# Side-chain substitutions in a minibinder against an amidohydrolase-related protein

The target is an amidohydrolase-related domain-containing protein from Actinomycetota.

Target sequence: MTTIEAPRAAGTSDPRKTGIIDSDVHPNFVNGIRDLTPYMTETWKNRLGVSGEDWAKGMAAAQFTLPLDYLYINSAGAYREDAARPGMPPATDPDFTAQHLLDTHGIYRAVLLAGQCLGIGAMPDGMVAATIASAYNEWMCERWLQNDVRWRGALCIAPQDPEAAVAEIDRVAKRDGIVAVFMPLGQILMGEKHYWPIYEACARHELPLVVHPSGTENVFAKAPQMAGTPTFYLEWHTALGQIHQSNTLSMICHGVFEKFPELKYIIAEGGFLWALEVMWKLDRDWKGLRNEVPWLTRPPSEYLLDHIRFTTQPFIEPHDPTHVAPLMEMLHADRTLMFSSDYPHWDFDNPDRSLQAVSKELRHKIMVETPRAVYGDRLD

Starting binder sequence: MLIDKVLASDDFNDEEKAYLKSVYDKAGNTRAFLFVFFFGAAPGDPYFRWKLQKKMSKFLIKLRF

Co-folded model of the target and the binder:
Amino acid sequence: MTTIEAPRAAGTSDPRKTGIIDSDVHPNFVNGIRDLTPYMTETWKNRLGVSGEDWAKGMAAAQFTLPLDYLYINSAGAYREDAARPGMPPATDPDFTAQHLLDTHGIYRAVLLAGQCLGIGAMPDGMVAATIASAYNEWMCERWLQNDVRWRGALCIAPQDPEAAVAEIDRVAKRDGIVAVFMPLGQILMGEKHYWPIYEACARHELPLVVHPSGTENVFAKAPQMAGTPTFYLEWHTALGQIHQSNTLSMICHGVFEKFPELKYIIAEGGFLWALEVMWKLDRDWKGLRNEVPWLTRPPSEYLLDHIRFTTQPFIEPHDPTHVAPLMEMLHADRTLMFSSDYPHWDFDNPDRSLQAVSKELRHKIMVETPRAVYGDRLD
Amino acid sequence: MLIDKVLASDDFNDEEKAYLKSVYDKAGNTRAFLFVFFFGAAPGDPYFRWKLQKKMSKFLIKLRF
Repeated sequence: MTTIEAPRAAGTSDPRKTGIIDSDVHPNFVNGIRDLTPYMTETWKNRLGVSGEDWAKGMAAAQFTLPLDYLYINSAGAYREDAARPGMPPATDPDFTAQHLLDTHGIYRAVLLAGQCLGIGAMPDGMVAATIASAYNEWMCERWLQNDVRWRGALCIAPQDPEAAVAEIDRVAKRDGIVAVFMPLGQILMGEKHYWPIYEACARHELPLVVHPSGTENVFAKAPQMAGTPTFYLEWHTALGQIHQSNTLSMICHGVFEKFPELKYIIAEGGFLWALEVMWKLDRDWKGLRNEVPWLTRPPSEYLLDHIRFTTQPFIEPHDPTHVAPLMEMLHADRTLMFSSDYPHWDFDNPDRSLQAVSKELRHKIMVETPRAVYGDRLD
Repeated sequence: MLIDKVLASDDFNDEEKAYLKSVYDKAGNTRAFLFVFFFGAAPGDPYFRWKLQKKMSKFLIKLRF
């Protein structure tokens, strides 16, 4: 596969200054987990029930890996029909996906986040999750990153097993095209020491850590989240920010960003307007409660602004467009927001039409400058 | 139980019902069936399966009411 250059602009052709970066694109398996079998040992293929013709016996053991409610929450979030072709489900073909997304919209780089592996953090068996994450990383590198230089990847890890996660980061981080670490959501709040080896590895490799909704938010018994299983997809989709707000509070208050001052943390598709209340309430309460968290040497909002970035899809606007600019100012959107499409999902944000209520200057920062600052030269 | 509701429903045609029944019978129970069908290694044409996964997701939401 030859490298495809971004379309040239009139007068200048420096794509580093003008090229759109899409921070949330999901590659999909043609045949589910069986696409990953070339990257697994025979022992693990037998464990997962994907070896040979007797797939059902192995998969009977796998029935304990995810709660029943996980799989049907997303019925209304079906993919865009035009992302599919006969014989090819959406986002399963890197060539067609490059044509349909990257060529059409002039995207310079797109960051791949695990699609069908988004939910592996909910697996009770961390060794299974780690094996799947490792196989996904090999698959992503081979099938997508080697296919077109415009694809960049977030390497996937198993949050249940920090030792295995660190080993996986160390193994994959230096591969061409890796720009981030994708950590599936897990049961433990993200400020807890359980994750700190992962944060150390991200910081040591200068890789941002990215999280993304998965449909598993409701199955975690210990984390603050929705009380129970949502009845409607609308409930679940609107409430996605709850777990991210909880994890943000946890990371800041535990001093993760004091301990790892180089760490960047990207919240993909988790919403961002709730961050205003987090910043305001944390700063207010910190003045009176700082003896609980003496390691925080600054107002807590400063850690959010310095370390946390939010992808924009689905871009949430006030009903009155005159309120957009003040909200963007309060959010420091020139530093905190990064464009994303969430291709191939139904609520895809079109790079050509998104952010129209945002000034041209701010839109350029969101689409180009901020993601470049976060991912760095690994984008190139 | 879930498979019985699928087989009784007009939401699925005969080919879809036969496929889902065959996956269910090999999986042995509802929990394994859902895992294998949505995430695992269920056999068959991937485009047919993807369209059917969409139908099944909508059907499962219908059953909540």

All structures and effects on binding described here are computed predictions, presumably reasonable estimates but not measurements.

## The binder's helix 4 and the loop leading into it

Round 1 combines A41D and S57N. The binder's loop residue A41 rests against target R34 and hydrogen-bonds to it through the backbone, while S57, in helix 4, grazes target Y72 and S75. The variant is predicted to underperform the starting design, which remains the running best. It cannot be placed reliably on the target, so contacts offer no explanation, and neither substitution can be blamed alone.

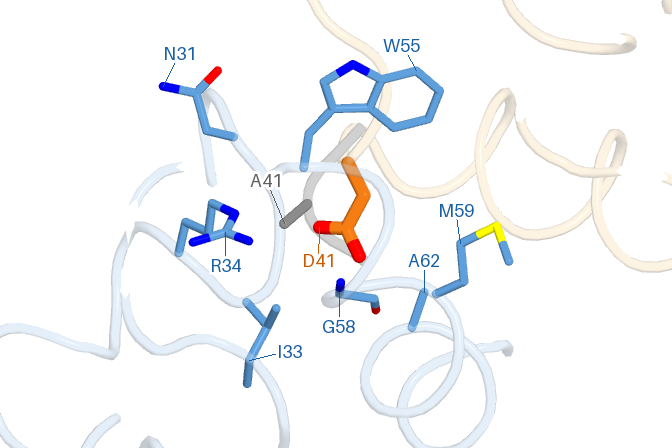
A41D near target N31, I33, R34 and W55, with the old side chain gray, the new one orange and target residues blue. The close-ups each come from a single predicted structure, whose polar contacts are dashed; the text follows the consensus of the predictions, so the two can differ.

Round 2 makes P46Y in helix 4, where the proline lies against target V30 and P89. The prediction marks this as probably a worse binder than the running best. No dependable bound arrangement emerges; the site may suit a compact ring better than a large aromatic one.

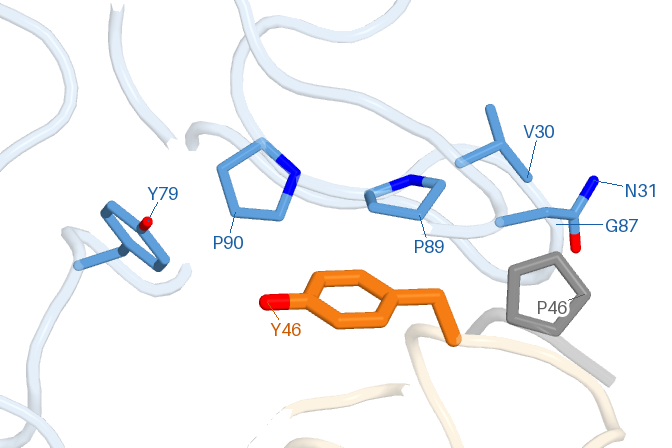
P46Y beside target V30, N31, G87 and P89.

Round 3 replaces the same proline, between target V30 and P89, through P46L. Predicted affinity shows a decline from the running best, and the binding geometry is again uncertain. Since aliphatic and aromatic replacements both fare worse, proline's small size or its restraint of the backbone may matter more than hydrophobicity alone.

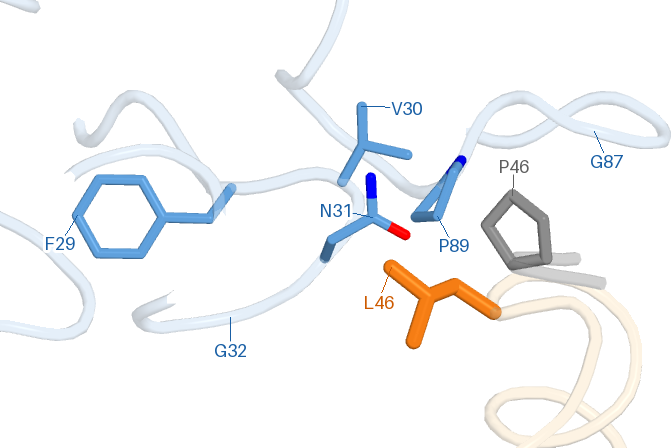
P46L beside target V30, G32, G87 and P89.

Round 4 introduces Y47I at the next binder position, whose tyrosine covers R85, P86 and G87 of a target loop. With this substitution, predicted affinity climbs, and the variant becomes the running best. Isoleucine retains target G87 and reaches P89, while binder K51 loses its salt bridge to target E81. A shorter, branched hydrophobic side chain plausibly fits this loop well enough to outweigh the lost charge pair.

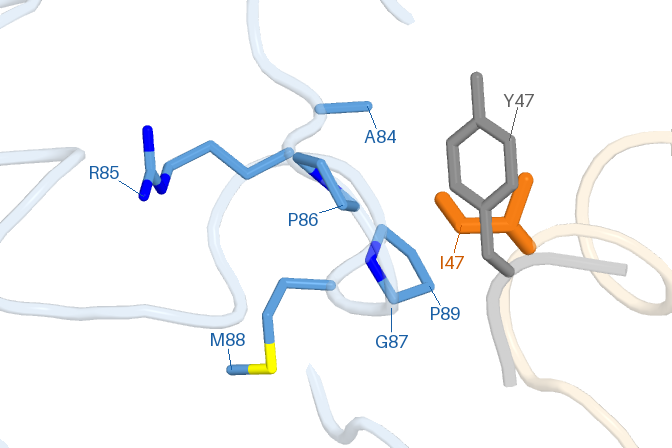
Y47I against the target loop from A84 to P89.

Round 5 tests P43F in the binder's loop, where proline sits against target W55. In the model, the variant underperforms the running best by a wide margin. No convincing complex forms. Although phenylalanine can stack with tryptophan in principle, its bulk and freer backbone may disturb the loop shape that proline supports.

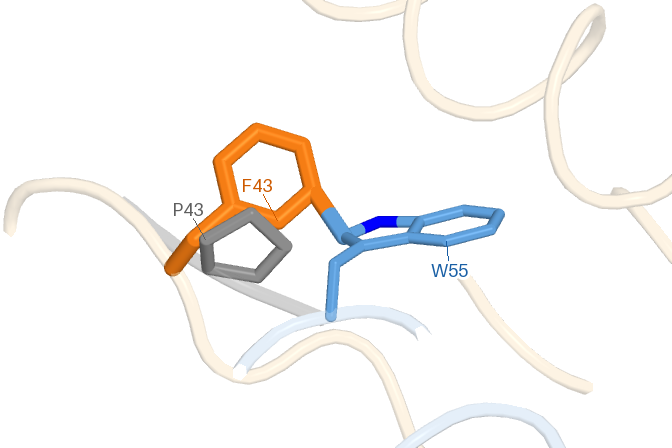
P43F next to target W55.

Round 6 makes K54T in helix 4, removing a lysine that touches target G77 and forms a salt bridge with E81. The computed change is probably neutral, and the running best keeps its lysine. Threonine only brushes target A76, while binder I47 picks up target M88. The salt bridge appears dispensable, perhaps because pairing charges often repays little more than the cost of stripping away their water.

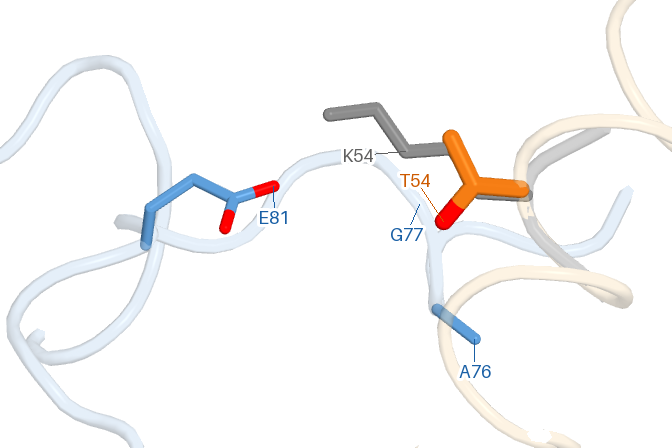
K54T near target A76, G77 and E81.

## The binder's helix 3 and its exit

Round 7 introduces R31P in helix 3. The arginine hydrogen-bonds to the backbone of target Q63 and L66 and lies along Q63 and F64. Predicted affinity shows no real departure from the running best, so the substitution is not retained. Proline contacts target L68 instead; binder I47 gains target M88, and binder R64 loses its hydrogen bond to the backbone of target T231. Proline's rigidity and nonpolar contact may compensate for the missing arginine interactions.

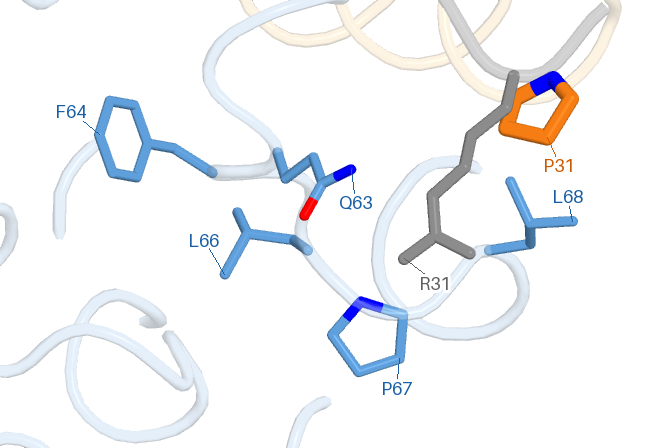
R31P near target Q63, F64, L66 and L68.

Round 8 makes A32N at a binder alanine that only skims target M59 and Q63. Where asparagine is introduced, modelled affinity slips below that of the running best. The new side chain presses on target M59 without gaining a hydrogen bond, which suggests that a polar amide is poorly accommodated against this nonpolar neighbor.

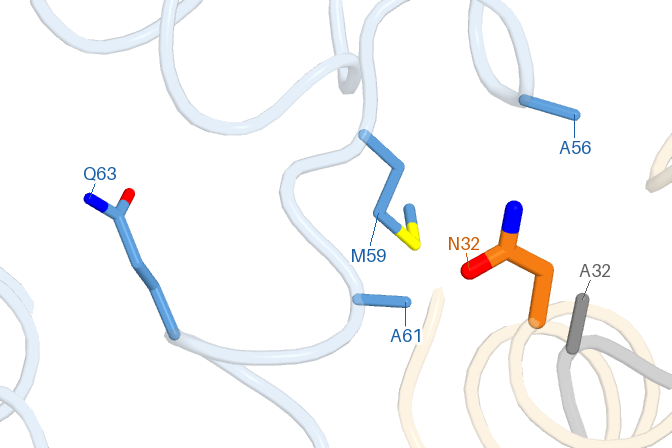
A32N near target A56, M59 and Q63.

Round 9 places G40T just beyond helix 3, where the glycine makes only glancing contact with target N31, G32 and I33. The variant is predicted to outperform the running best and replaces it, carrying Y47I along. Threonine settles against target I33 and V50, so its short branched side chain probably fills hydrophobic space that glycine leaves empty.

The surrounding interface adjusts too. Binder K26 gains a salt bridge to target D54, and target Q63 gains a backbone hydrogen bond with binder A32 and contact with binder F35. Meanwhile, binder A41 no longer rests on target R34, and binder R64 loses its bond to target T231.

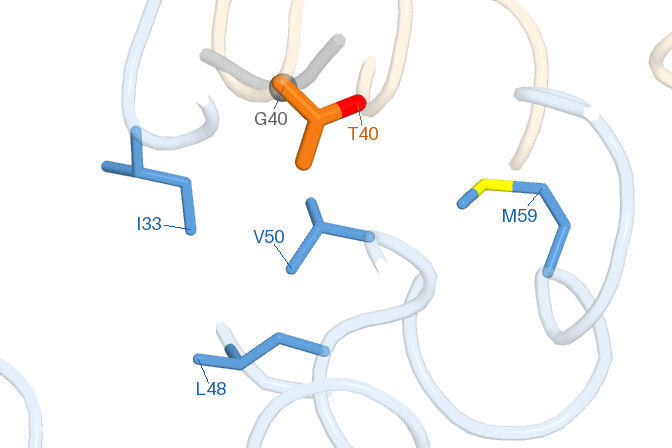
G40T among target I33, L48, V50 and M59.

## Contacts around target Q63, S75 and W55

Round 10 pairs R31L with S57R. Binder R31 bonds to the backbone of target Q63 and L66 and also touches F64 and L68. Binder S57 now bonds to the backbone of target Y72 and A76 and lies against S75 and A76. The prediction indicates a probably much worse binder than the running best. Leucine contacts only target A62 and the new arginine only target S75, leaving neither position with its hydrogen bonds. Target Q63 also loses its bond with binder A32 and its contact with binder F35. These losses plausibly account for the drop, but the substitutions' shares cannot be separated.

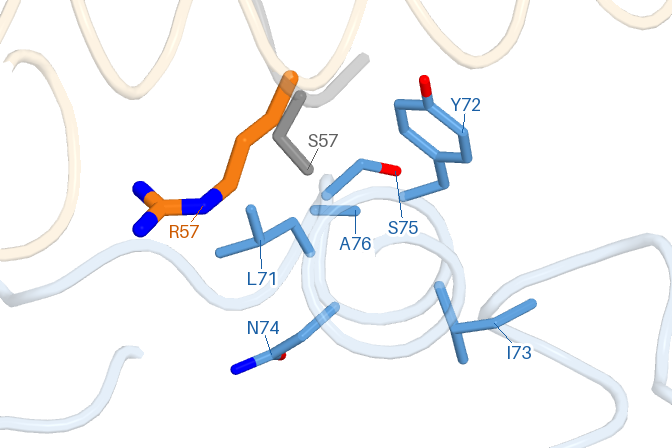
S57R beside target Y72, S75 and A76.

Round 11 makes V23A in helix 2, shortening a valine that leans on target W55. The computed affinity declines from the running best. Alanine still reaches the tryptophan, so the contact partner does not explain the difference; presumably the smaller side chain covers less of the ring.

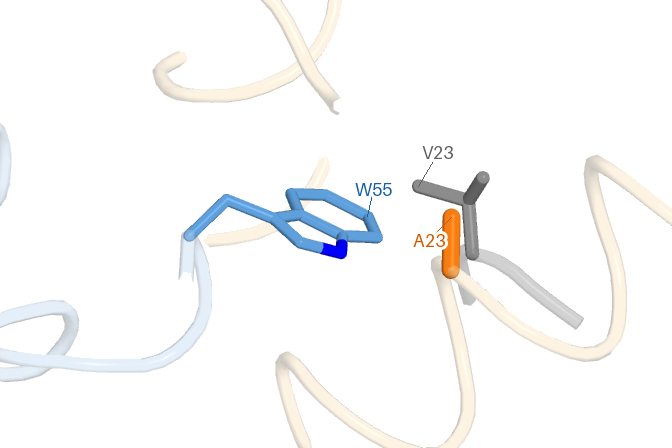
V23A next to target W55.

Round 12 tests A32T. In the running best, this alanine nestles against target M59 and Q63 and has a backbone hydrogen bond to the latter. With threonine in its place, predicted affinity slips. Only the contact with target M59 survives at this position, and binder R31, F35 and S57 lose their packing with target F64, Q63 and S75, respectively. Together with A32N, this suggests that larger, more polar side chains keep helix 3 from seating closely.

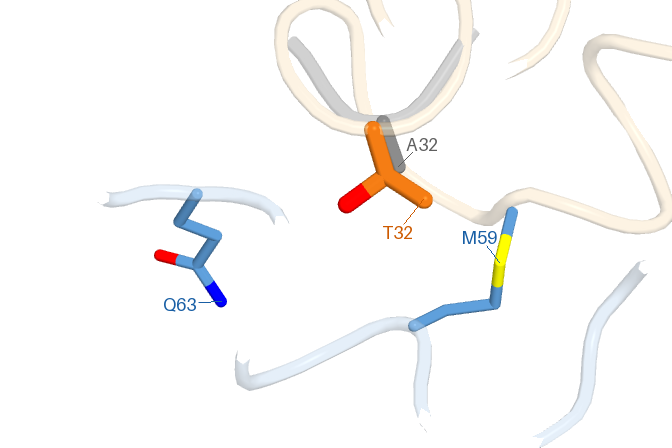
A32T beside target M59 and Q63.

Round 13 introduces R31V alone, removing the arginine's bonds to the backbone of target Q63 and L66 and its contacts with F64 and L68. The variant is predicted to underperform the running best severely, and its position on the target is unresolved. Lost hydrogen bonds and valine's modest helix propensity may both contribute. Arginine is not necessarily unique here, however, since proline is tolerated in the earlier design lacking G40T.

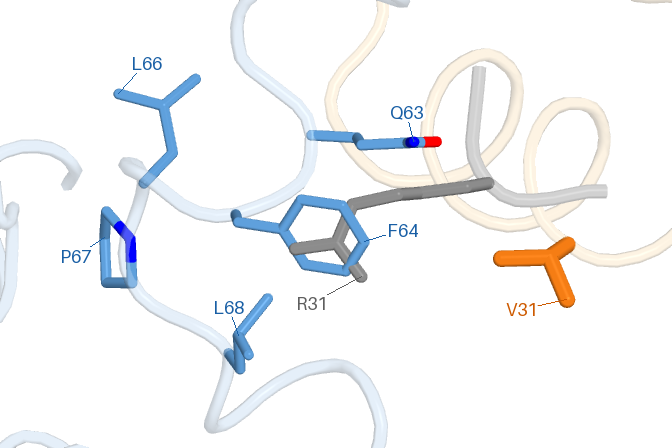
R31V near target Q63, F64, L66 and L68.

Round 14 makes V23E, putting a charge in place of the valine against target W55. By prediction, this is probably a weaker binder than the running best. Glutamate finds no lasting partner, binder K26 lets go of target D54 and A56, and binder A32 loses its bond to target Q63. The carboxylate likely prefers water to the ring. As with V23A, the inference is that this site rewards hydrophobic coverage.

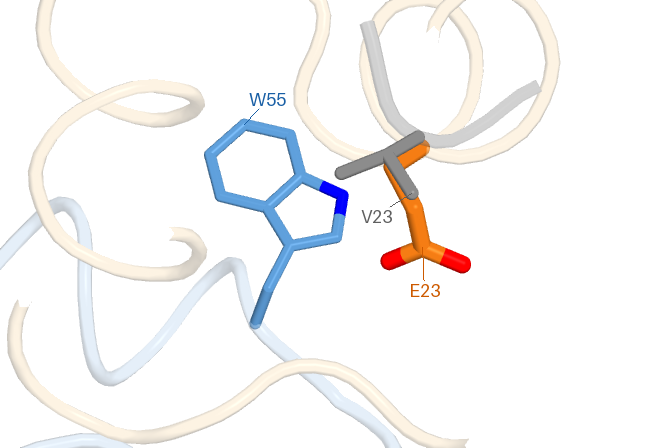
V23E next to target W55.

## The aromatic residues of binder helices 3 and 4

Round 15 applies W50I to a helix 4 tryptophan that spans target Y79, E81, A84, P89 and P90. Expected affinity shows a decline from the running best. Isoleucine keeps only target Y79 and P89, apparently because it cannot cover as broad a surface as the flat indole ring.

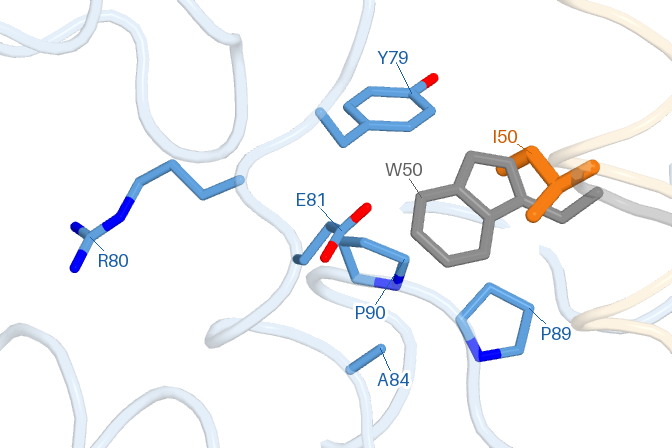
W50I among target Y79, E81, A84, P89 and P90.

Round 16 combines F35Y and F39W in helix 3. Binder F35 contacts target M59, A62, Q63 and L71. Binder F39 touches target I33, L66, M123 and I132, and its backbone hydrogen-bonds to that of I33. Where both substitutions are made, predicted affinity climbs, and the pair enters the running best.

The tyrosine keeps the old partners and adds target L48, bonding to its backbone, presumably through the hydroxyl. The tryptophan preserves the backbone bond and exchanges target I132 for Q116. Nearby, binder L34 shifts from target L68 to L71, and binder F38 gains target N74 and a backbone hydrogen bond to Q116, although helix 4 gives up some packing. Extending these aromatic side chains seems to add interactions while preserving most hydrophobic contact, but neither substitution can be credited alone.

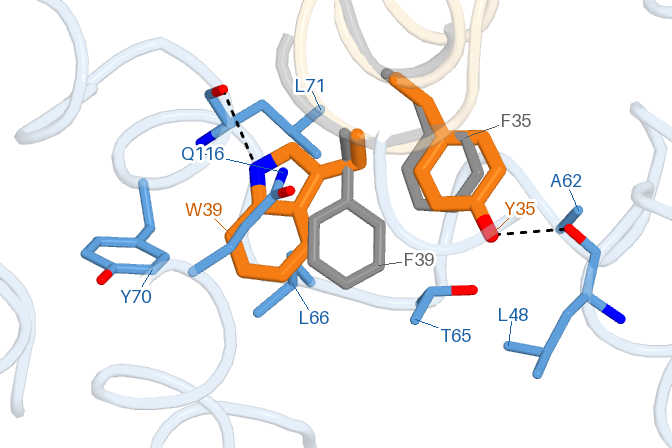
F35Y and F39W among target L48, A62, L66, L71 and Q116.

## The interface as a whole

The overall best design carries F35Y, F39W, G40T and Y47I. It is predicted to bind far better than the starting design, with a confidently modelled interface.

Final binder sequence: MLIDKVLASDDFNDEEKAYLKSVYDKAGNTRAFLYVFFWTAAPGDPIFRWKLQKKMSKFLIKLRF

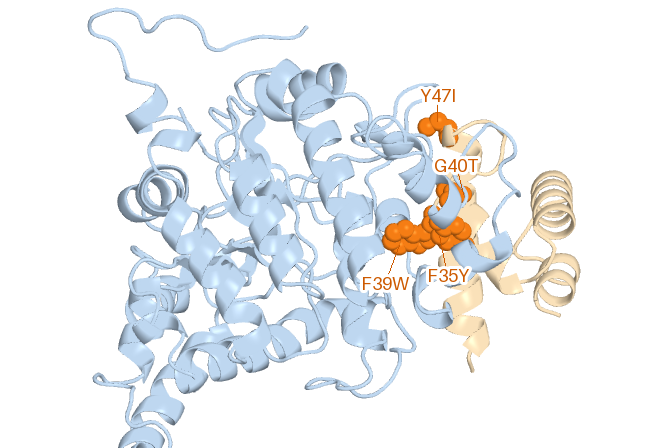
The final complex, with the target pale blue, the binder pale orange and side chains that differ from the start as orange spheres.

The predictions favor an aromatic face on binder helix 3, with Y35 reaching the backbone of target L48, F38 lying on target L71, and W39 against target I33 and M123. Beside it, they prefer threonine to glycine at binder position 40, facing target I33 and V50. The target loop around P89 is best served by binder P46, a compact hydrophobic I47 and the broad ring of W50. Target W55 calls for nonpolar cover from binder V23 and P43.

At binder position 32, the predictions favor a small alanine, and at position 31 an arginine that bonds to the target backbone, with proline a possible alternative. The salt bridges to target E81 appear optional. The predictions argue against bulky replacements for the binder's prolines 43 and 46, a smaller or acidic residue at 23, valine at 31, larger polar residues at 32, and trading the ring at 50 for a smaller aliphatic side chain.